Client: The target is the regulatory protein TetR, a member of a well-known family of DNA-binding transcriptional repressors. Its sequence, which may be one domain of the protein, is: MKYDLNNKTNRFAQRTLLAFSSSLMEILETKGFERITVGEICEACNYPRATFYNYFDDSYDLLNYCWIAMMQEIKVDDYPYMKPEERVYIIFERIYDYFDSYRERLGKIMMFNSLDGALVTSCNLFVKQQSSQIMMDCPYGDVHPIPHQLVAEHYSNTLQLIIEWCFLRKKIDSKEDALKYLHYLLRNIG
The binder is an 85-residue minibinder, and its starting sequence is: SKEARRRLRDRIIREQGRRVGEALNANEDVDEEEGEEALEAFYEASFRFERFFDDDGDGDDPEEFARLKRELDDAAEDAAEVLRR

Here is the predicted structure of the unmutated complex.
């Protein structure tokens, strides 16, 4: 069975995984993701390709690990203790603060990676999937003929869209404006 | 051909990398020094095998290929065995 990339406790893996993910992020500042080879990543961190294949089948697997590591840093596992009506906004703020801390670096990366490219589409999908799982656990106060899953997906899609707007499209510069827009877009459902 | 030999190199590297990666899932109670020594031996054997094809060797010496492949196979097997303890 392929190595479990969600396992943070394996002491042999963590140093190596960090080296690979750091190398990928550094190369992304100068080259689009689709042009990056496994060989380049391995050369940058001085590991043989066989070591890369301990953990990953290809660079797309490594990219997915980068998103897993990102969500582990954001630390939203305390969401059951958040008030349901505040949960989407608290989680949004934590995601926003994480992306904002890398704003300059993201600017460099986006110079070489298009909005419809693998980097951006995988990031957007990952953020949507993670937030959707959390939103599925929310009790929605207004009971309408709208299926619970559809409401949860609406919240996660709106959250993801605003993060993309702020950091990947660079259309919103302030957290206050981003939260204001999130509030307005969600106010009619509960 | 040179391209065919490189495809064989890539297949071998992926197979042994995957094998050691599966063993890394197996257990977190392995002695840290013993595990690190086995992994280091695997890294070194992997570098020697990979460079056989990339430098000026072309990967066309059958005896050297067999020797380096055996060293890689042995190091991968040892690392996998140690990591599964």
């Amino acid at each position: 069975m392929k190595y479990d990339l969600n396992n943070k406790t394996n002491r042999f893996a963590q140093r190596t995984l960090l080296a690979f993910s750091s190398s990928l992020m550094e190369i992304l500042e100068t080259k689009g993701f689709e042009r990056i080879t496994v060989g380049e990543i391995c050369e940058a961190c001085n590991y043989p390709r066989a070591t890369f294949y301990n953990y990953f089948d290809d660079s797309y697997d490594l990219l997915n690990y980068c998103w897993i590591a990102m969500m582990q840093e954001i630390k939203v596992d305390d969401y059951p203790y958040m008030k349901p009506e505040e949960r989407v906004y608290i989680i949004f703020e934590r995601i926003y603060d994480y992306f904002d801390s890398y704003r300059e670096r993201l600017g460099k990366i986006m110079m070489f990676n298009s909005l419809d490219g693998a980097l951006v589409t995988s990031c957007n999908l990952f953020v949507k999937q993670q937030s959707s799982q959390i939103m599925m656990d929310c009790p929605y106060g207004d009971v309408h003929p709208i299926p619970h899953q559809l409401v949860a997906e609406h919240y996660s899609n709106t959250l993801q869209l605003i993060i993309e707007w702020c950091f990947l499209r660079k259309k919103i510069d302030s957290k206050e404006d981003a939260l204001k827009y999130l509030h307005y877009l969600l106010r009619n459902i509960g | 051909s040179k391209e065919a030999r490189r495809r064989l190199r890539d297949r071998i590297i992926r197979e042994q990398g995957r094998r050691v990666g599966e063993a890394l899932n197996a257990n977190e109670d392995v002695d840290e020094e013993e595990g690190e020594e086995a992994l280091e031996a695997f890294y070194e054997a992997s570098f020697r095998f990979e460079r056989f094809f990339d430098d000026d060797g072309d990967g066309d010496d059958p005896e050297e290929f067999a020797r380096l492949k055996r060293e890689l196979d042995d190091a991968a097997e040892d690392a996998a065995e140690v990591l599964r303890r």
Which part of the target does it sit on?

Consultant: The modelled site combines two helical stretches of the target, Arg11 to Arg15 and Arg49 to Tyr55, with nearby loops that include Met1 to Asp4, Asn10 and Asn46 to Pro48. Binder helix 1 runs along much of this surface. Its Leu24 packs against the target's Tyr3, Phe12, Asn54 and Tyr55, while its Asp10 forms a salt bridge with the target's Arg49. Helix 2 covers the target's Pro48 with Tyr43, Ser46 and Phe47, and its Glu50 hydrogen-bonds to the backbone of the target's Arg49 and Ala50. Every structure and every binding result we discuss is computed; none has been measured.

Client: The first mutant has asparagine in place of Glu22 and arginine in place of Glu32. In the binder's helix 1, Glu22 packs on the target's Met1 and hydrogen-bonds to its backbone; in helix 2, Glu32 lies against the target's Arg11. Could this pair weaken the interaction?

Consultant: Yes, it is predicted to weaken it, so the parent sequence stays. Asn22 has no lasting contact with the target, and Arg32 sits near the target's Arg11. Two like charges there probably repel, though the pair can't be separated. The salt bridge from the binder's Asp10 to the target's Arg49 also disappears.

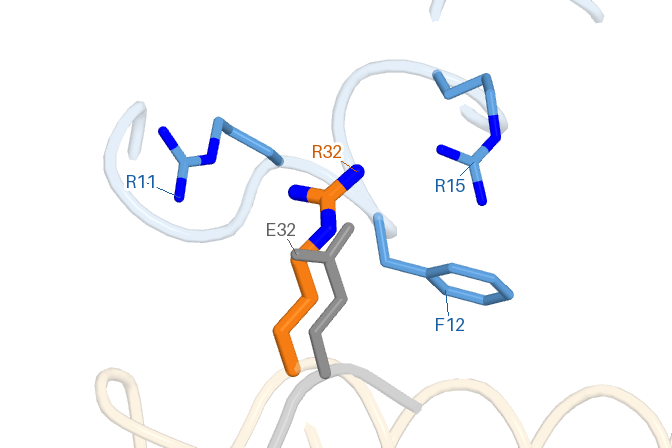
Arginine in place of the binder's Glu32, with the old side chain in gray, the new one in orange and the target's Arg11, Phe12 and Arg15 in blue. In every panel, a dashed line is a polar contact in that particular model; the text goes by what most predictions agree on, which may be fewer bonds.

Client: Next come valine in place of Ile13 and valine in place of Phe47. Ile13, in helix 1, packs on the target's Arg49, Ala50 and Tyr53; Phe47, in helix 2, packs on its Tyr47 and Pro48. Should this mutant bind worse than the parent sequence?

Consultant: No, it is predicted to bind better, and it becomes the new parent sequence. The contacts don't explain why. Val13 keeps the target's Ala50 and Tyr53 but not Arg49, and Val47 keeps only Pro48. Either mutation, or both, could be behind the gain.

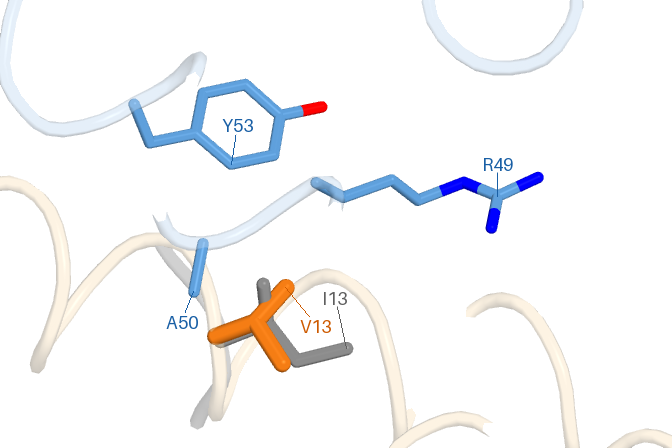
Valine in place of the binder's Ile13, beside the target's Arg49, Ala50 and Tyr53.

Client: Now threonine in place of Arg14 and proline in place of Glu22, both in helix 1. Arg14 packs on the target's Tyr53 and hydrogen-bonds to it, and Glu22 packs on Met1. Does this mutant help, hurt, or make no difference?

Consultant: It hurts, and the predicted loss is large. The parent sequence stays. The model can't place this mutant on the site with confidence, so there are no new contacts to read. Proline generally disrupts helices, which may contribute, but losing Arg14 could matter as well.

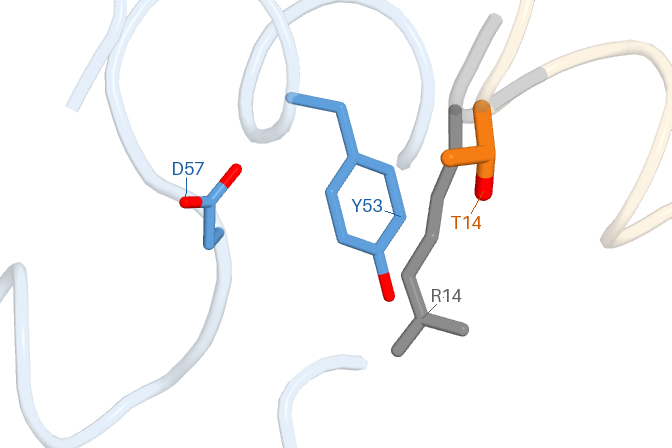
Threonine in place of the binder's Arg14, with the target's Tyr53 and Asp57.

Client: True or false: leucine in place of Glu22 together with phenylalanine in place of Leu24 strengthens binding? Glu22 still packs on the target's Met1. Leu24 packs on its Tyr3, Phe12 and Tyr55, and the binder's backbone at that position hydrogen-bonds to the target's Asn10.

Consultant: False; binding is predicted to be far weaker, and the parent sequence stays. Again the modelled complex is too uncertain to give contacts for either new residue. Phenylalanine is bulkier than leucine and may fit poorly among so many neighbors, but the change at Glu22 shares the blame.

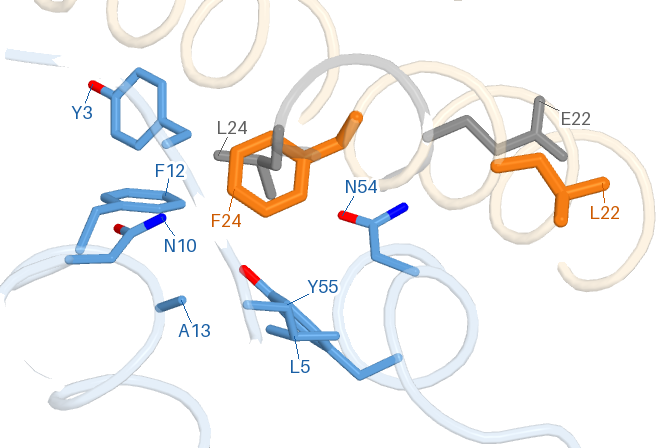
Phenylalanine in place of the binder's Leu24 and leucine in place of its Glu22, near target residues including Met1's neighbor Tyr3, Asn10, Phe12 and Tyr55.

Client: Helix 2 next: isoleucine in place of Phe42 and valine in place of Glu50. Phe42 packs on the target's Ala50. Glu50 packs on Pro48 and Arg49, forms a salt bridge with Arg49, and hydrogen-bonds to the backbone of Arg49 and Ala50. Is the interaction likely to be reinforced?

Consultant: No, it is likely to be badly undermined, by prediction, so the parent sequence stays. No reliable arrangement at the interface emerges. Valine has neither the charge nor the hydrogen-bonding group of glutamate, a plausible reason, though the mutation at Phe42 may add to the loss.

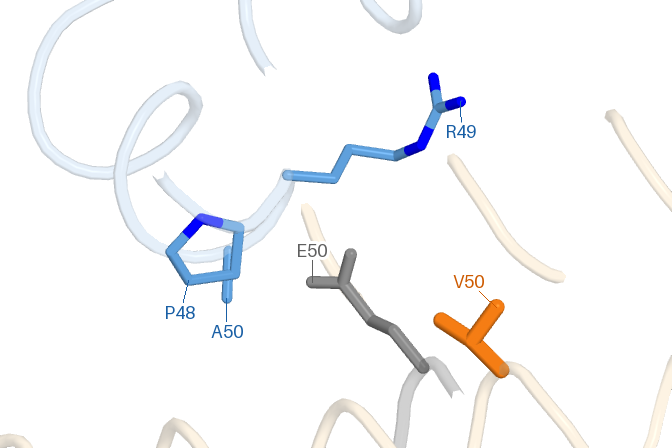
Valine in place of the binder's Glu50, with the target's Pro48, Arg49 and Ala50.

Client: Could isoleucine in place of Val13 and isoleucine in place of Leu24 weaken the interaction? Val13 packs on the target's Ala50 and Tyr53. Leu24 has the same contacts as before, including the backbone hydrogen bond to Asn10.

Consultant: Yes, the predicted weakening is large, and the parent sequence stays. Ile13 regains the target's Arg49 while keeping Ala50 and Tyr53. Ile24, however, touches Asn54 and Tyr55 and loses Tyr3, Phe12 and the hydrogen bond to Asn10. Leucine and isoleucine are equally greasy, so side-chain shape is a likely factor at position 24. The hydrogen bond from the binder's Arg14 to the target's Tyr53 is lost too.

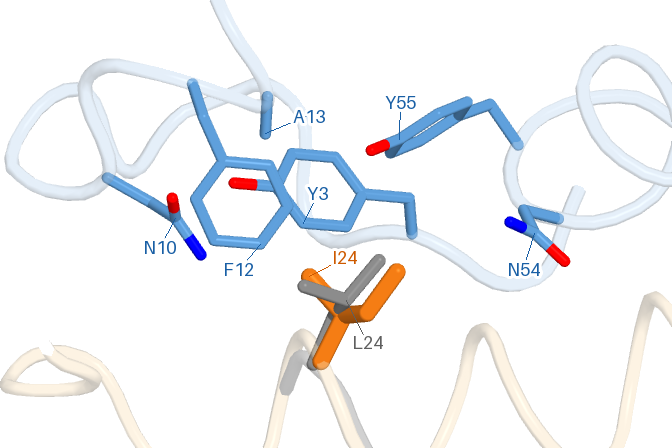
Isoleucine in place of the binder's Leu24, with target residues including Tyr3, Asn10, Phe12, Asn54 and Tyr55.

Client: The next mutant has threonine in place of Arg9 and asparagine in place of Leu24. Arg9 packs on the target's Arg49 despite the like charge, and Leu24 is as in the parent sequence. Should it bind worse than the parent?

Consultant: Yes, far worse by prediction, so the parent sequence stays. Thr9 makes no lasting contact, and Asn24 only grazes the target's Asn7 and Tyr55. A polar side chain probably makes a poor replacement for leucine's greasy packing. The salt bridge between the binder's Asp10 and the target's Arg49 returns, yet that doesn't rescue the mutant.

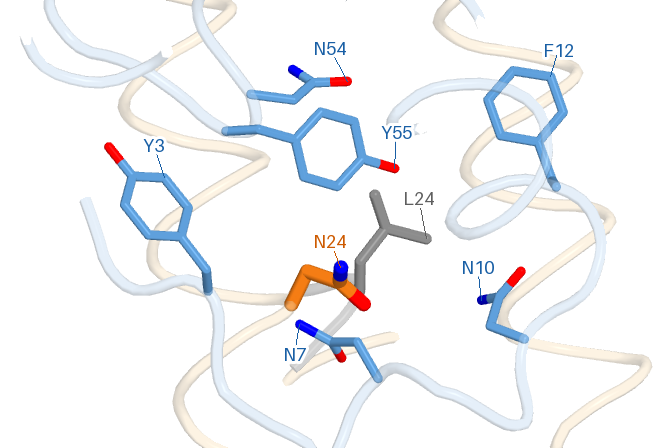
Asparagine in place of the binder's Leu24, with target residues including Tyr3, Asn7, Asn10, Phe12 and Tyr55.

Client: How do you rate threonine in place of Val30 with phenylalanine in place of Val47: helps, hurts, or neutral? Val30, in a loop, packs on the target's Phe12, and Val47 packs on Pro48.

Consultant: It helps, by prediction, and this mutant is the new parent sequence. Thr30 still packs on the target's Phe12. Phe47, back to the starting residue, reaches Asn46 and Tyr47 as well as Pro48. The larger aromatic surface may account for some of the gain, although the binder's Asn25 loses its hydrogen bonds to the backbone of the target's Met1 and Lys2.

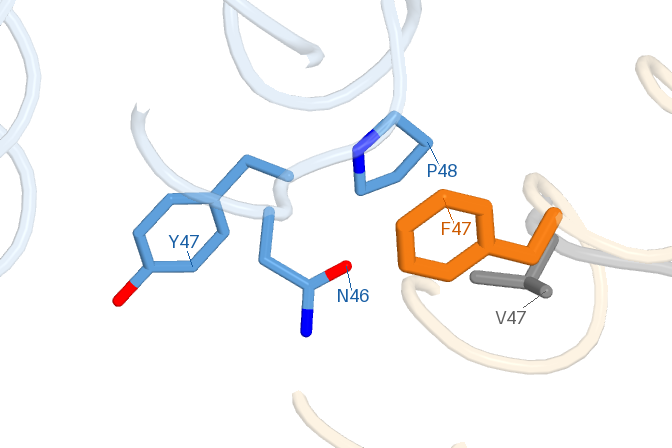
Phenylalanine in place of the binder's Val47, with the target's Asn46, Tyr47 and Pro48.

Client: True or false: asparagine in place of Ser46 and serine in place of Glu50 strengthen binding? Ser46 packs on the target's Pro48. Glu50 holds Arg49 through its salt bridge and bonds to the backbone of Arg49 and Ala50.

Consultant: False; the predicted binding is far weaker, and the parent sequence is unchanged. The model settles on no trustworthy pose. Serine is short and uncharged, so it can't replace the salt bridge, but Asn46 could also be at fault.

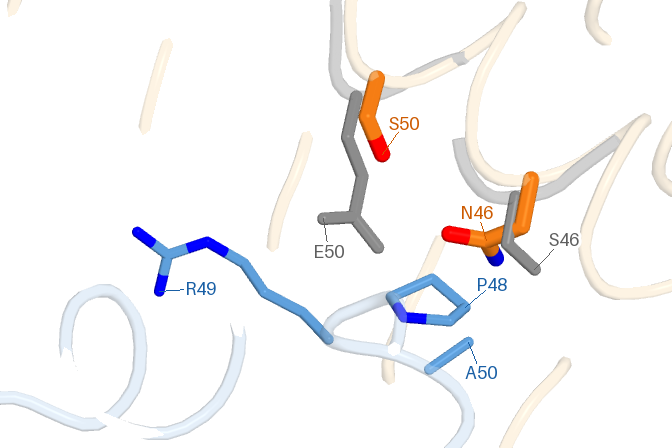
Serine in place of the binder's Glu50 and asparagine in place of its Ser46, with the target's Pro48, Arg49 and Ala50.

Client: Suppose serine replaces Glu50 again, this time with tyrosine in place of Leu83. Leu83, in helix 3, packs on the target's Phe12, and Glu50 has the contacts just described. Is the interaction likely to be reinforced?

Consultant: No, it is likely to be greatly weakened, according to the prediction, and the parent sequence stays. The interface can't be read with confidence. Loss of glutamate's charge is again a reasonable suspect, now with a different partner mutation, but Tyr83 isn't cleared.

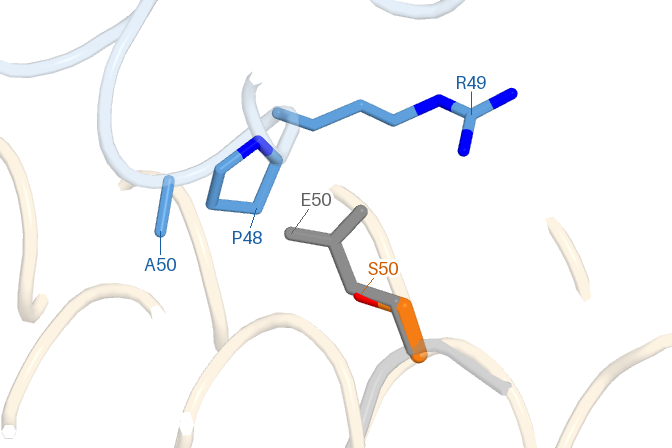
Serine in place of the binder's Glu50, laid onto the earlier design's pose beside the target's Pro48, Arg49 and Ala50.

Client: Could leucine in place of Gly21 and arginine in place of Phe47 weaken the interaction? Gly21, in helix 1, comes only lightly against the target's Tyr3 and Asn54. Phe47 packs on Asn46, Tyr47 and Pro48.

Consultant: Yes, and the expected loss is large; the parent sequence stays. The model offers no dependable contacts for either residue. Arginine swaps an aromatic ring for a charged chain, which may suit the target's Tyr47 and Pro48 less well. The added bulk at position 21 is another possible cause.

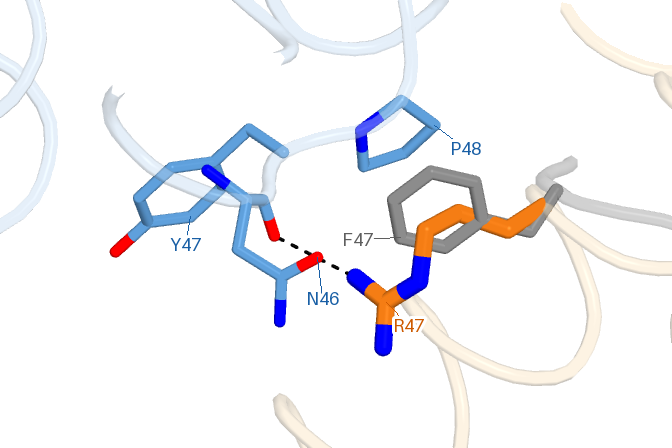
Arginine in place of the binder's Phe47, with the target's Asn46, Tyr47 and Pro48.

Client: Then there is leucine in place of Gly17 with asparagine in place of Gly21. Gly17 lightly touches the target's Ala50, Tyr53 and Asn54; Gly21 does the same with Tyr3 and Asn54. Should this mutant bind worse than the parent sequence?

Consultant: Yes, much worse by prediction, so the parent sequence stays. The binder loses any confident placement. Both glycines lie close to the target, and larger side chains may crowd it, but the pair doesn't show which one matters more.

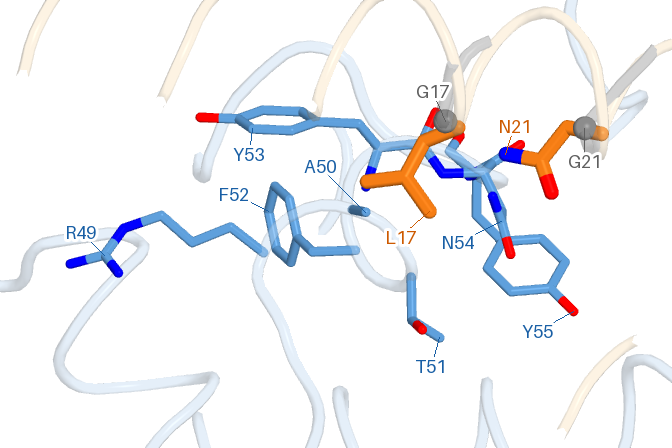
Leucine in place of the binder's Gly17 and asparagine in place of its Gly21, laid onto the earlier design's pose near target residues including Ala50, Tyr53 and Asn54.

Client: Rate aspartate in place of Glu36 with tyrosine in place of Glu50. Both are in helix 2: Glu36 packs on the target's Phe12, and Glu50 keeps its salt bridge and backbone hydrogen bonds.

Consultant: It hurts, with a large predicted drop, and the parent sequence stays. There is no firm pose to interpret. Tyrosine is big and can hydrogen-bond, but it lacks glutamate's negative charge opposite the target's Arg49. The shorter Asp36 may also contribute.

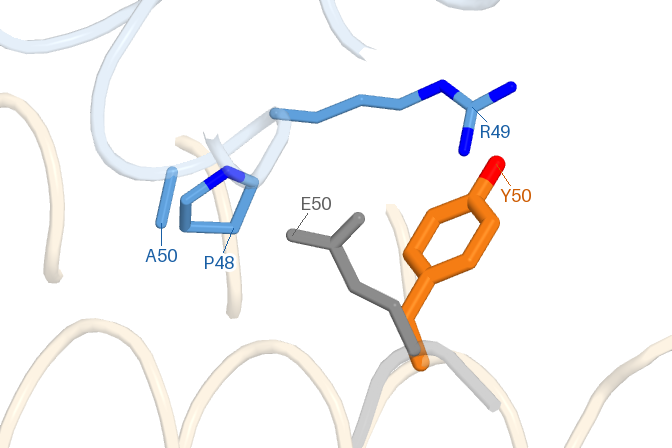
Tyrosine in place of the binder's Glu50, with the target's Pro48, Arg49 and Ala50.

Client: True or false: tyrosine in place of Gly17 and methionine in place of Glu50 strengthen binding? Gly17 only brushes the target's Ala50, Tyr53 and Asn54, and Glu50 has the same contacts as before.

Consultant: False; binding is predicted to become far weaker. The parent sequence stays, and the mutant's position on the target is unreliable. Methionine is of similar length to glutamate but uncharged, so the missing charge is a likely factor. Tyrosine's bulk at position 17 may be one too.

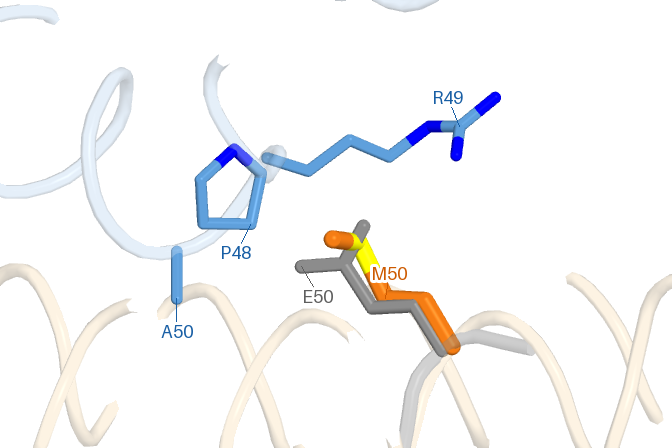
Methionine in place of the binder's Glu50, laid onto the earlier design's pose beside the target's Pro48, Arg49 and Ala50.

Client: Next, alanine in place of Val13 and asparagine in place of Tyr43. Val13 packs on the target's Ala50 and Tyr53. Tyr43 packs on Tyr47 and Pro48 and hydrogen-bonds to the backbone of Asn46. Is the interaction likely to be reinforced?

Consultant: Yes, it is likely reinforced, by prediction, and this becomes the parent sequence. Ala13 packs on the target's Arg49, Ala50 and Tyr53. Asn43 keeps Pro48 and gains a hydrogen bond to Thr51, a sensible match of polar groups. The binder's Asp10 regains its salt bridge with Arg49, while Glu50 loses its hydrogen bond to the backbone of Ala50. The two mutations' shares can't be separated.

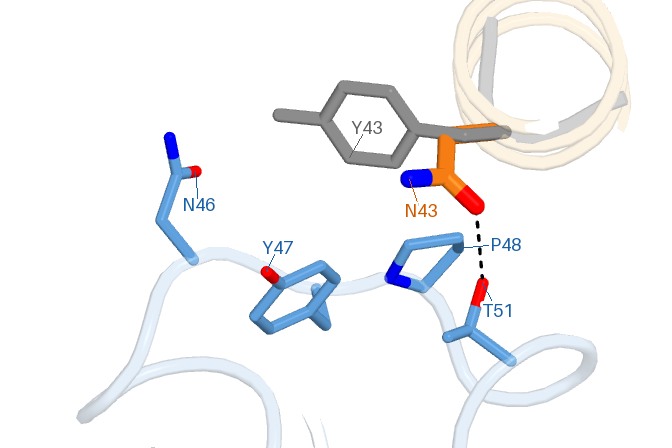
Asparagine in place of the binder's Tyr43, with the target's Asn46, Tyr47, Pro48 and Thr51.

Client: Could leucine in place of Gly21 and leucine in place of Glu32 weaken the interaction? Gly21 is lightly against the target's Tyr3 and Asn54, and Glu32 packs on Arg11.

Consultant: Yes, it is predicted to weaken it greatly, and the parent sequence stays. Leu21 actually packs on the target's Met1, Lys2, Tyr3 and Asn54, and Leu32 moves to Phe12. Elsewhere, the binder's Arg14 loses its hydrogen bond to Tyr53, and Asn27 and Thr30 lose Phe12. Losing the negative charge near Arg11 may matter, but the contacts don't fully explain so large a drop.

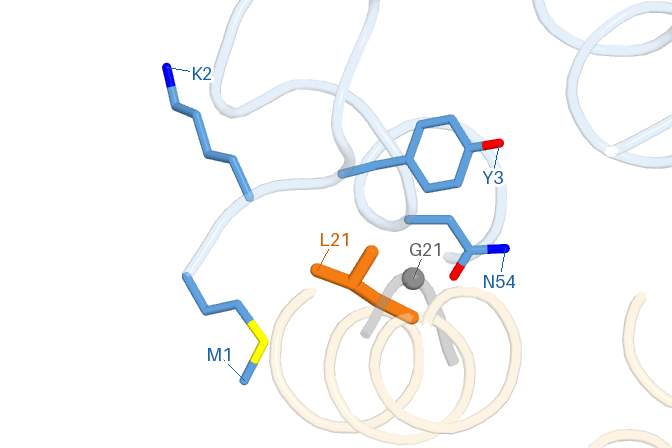
Leucine in place of the binder's Gly21, with the target's Met1, Lys2, Tyr3 and Asn54.

Client: Which design is best overall, and how does it differ from the start?

Consultant: It is the mutant that brought in Ala13 and Asn43, and it is predicted to bind far better than the starting design. It also carries Thr30, while Phe47 matches the start. Its sequence is: SKEARRRLRDRIAREQGRRVGEALNANEDTDEEEGEEALEAFNEASFRFERFFDDDGDGDDPEEFARLKRELDDAAEDAAEVLRR

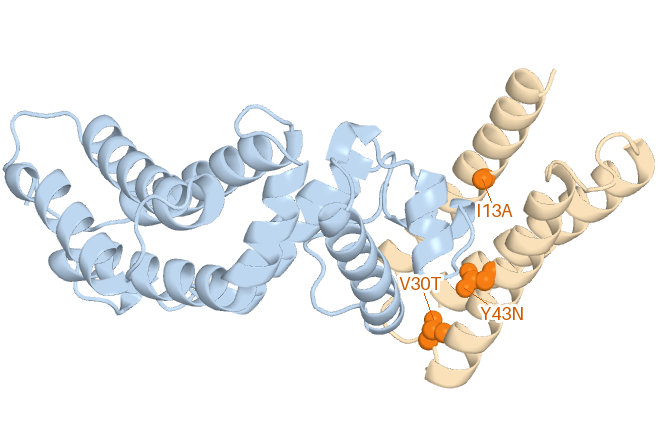
The whole final complex, with the target in pale blue, the binder in pale orange and the side chains that differ from the start as orange spheres.

Client: So what does this target want from a binder?

Consultant: The predictions favor an acidic residue at binder position 50, facing the target's Arg49. Valine, serine, tyrosine and methionine there all came with large losses, alongside several different partners, so glutamate is the best-supported choice, though never tested alone. Keeping leucine at 24 is also favored: phenylalanine, isoleucine and asparagine each appeared in much weaker mutants.

At 17 and 21 the predictions favor glycine, since every larger replacement came with a large loss. At 13 they lean toward a small side chain: valine and then alanine arrived with gains, and a return to isoleucine with a loss. An aromatic at 47 looks suitable against the target's Tyr47 and Pro48, but valine also appeared in an improved mutant, so only arginine looks doubtful. Asparagine at 43 and threonine at 30 are reasonable to keep, with their own effects unproven.

Glutamate is favored at 22, near the target's Met1, and at 32, near Arg11, where arginine would add a like charge. Overall, the predictions favor greasy contacts around the target's Phe12 and Pro48, negative charge near its arginines, and little bulk where helix 1 runs close. Because mutations came in pairs, single changes would be the clearest next test.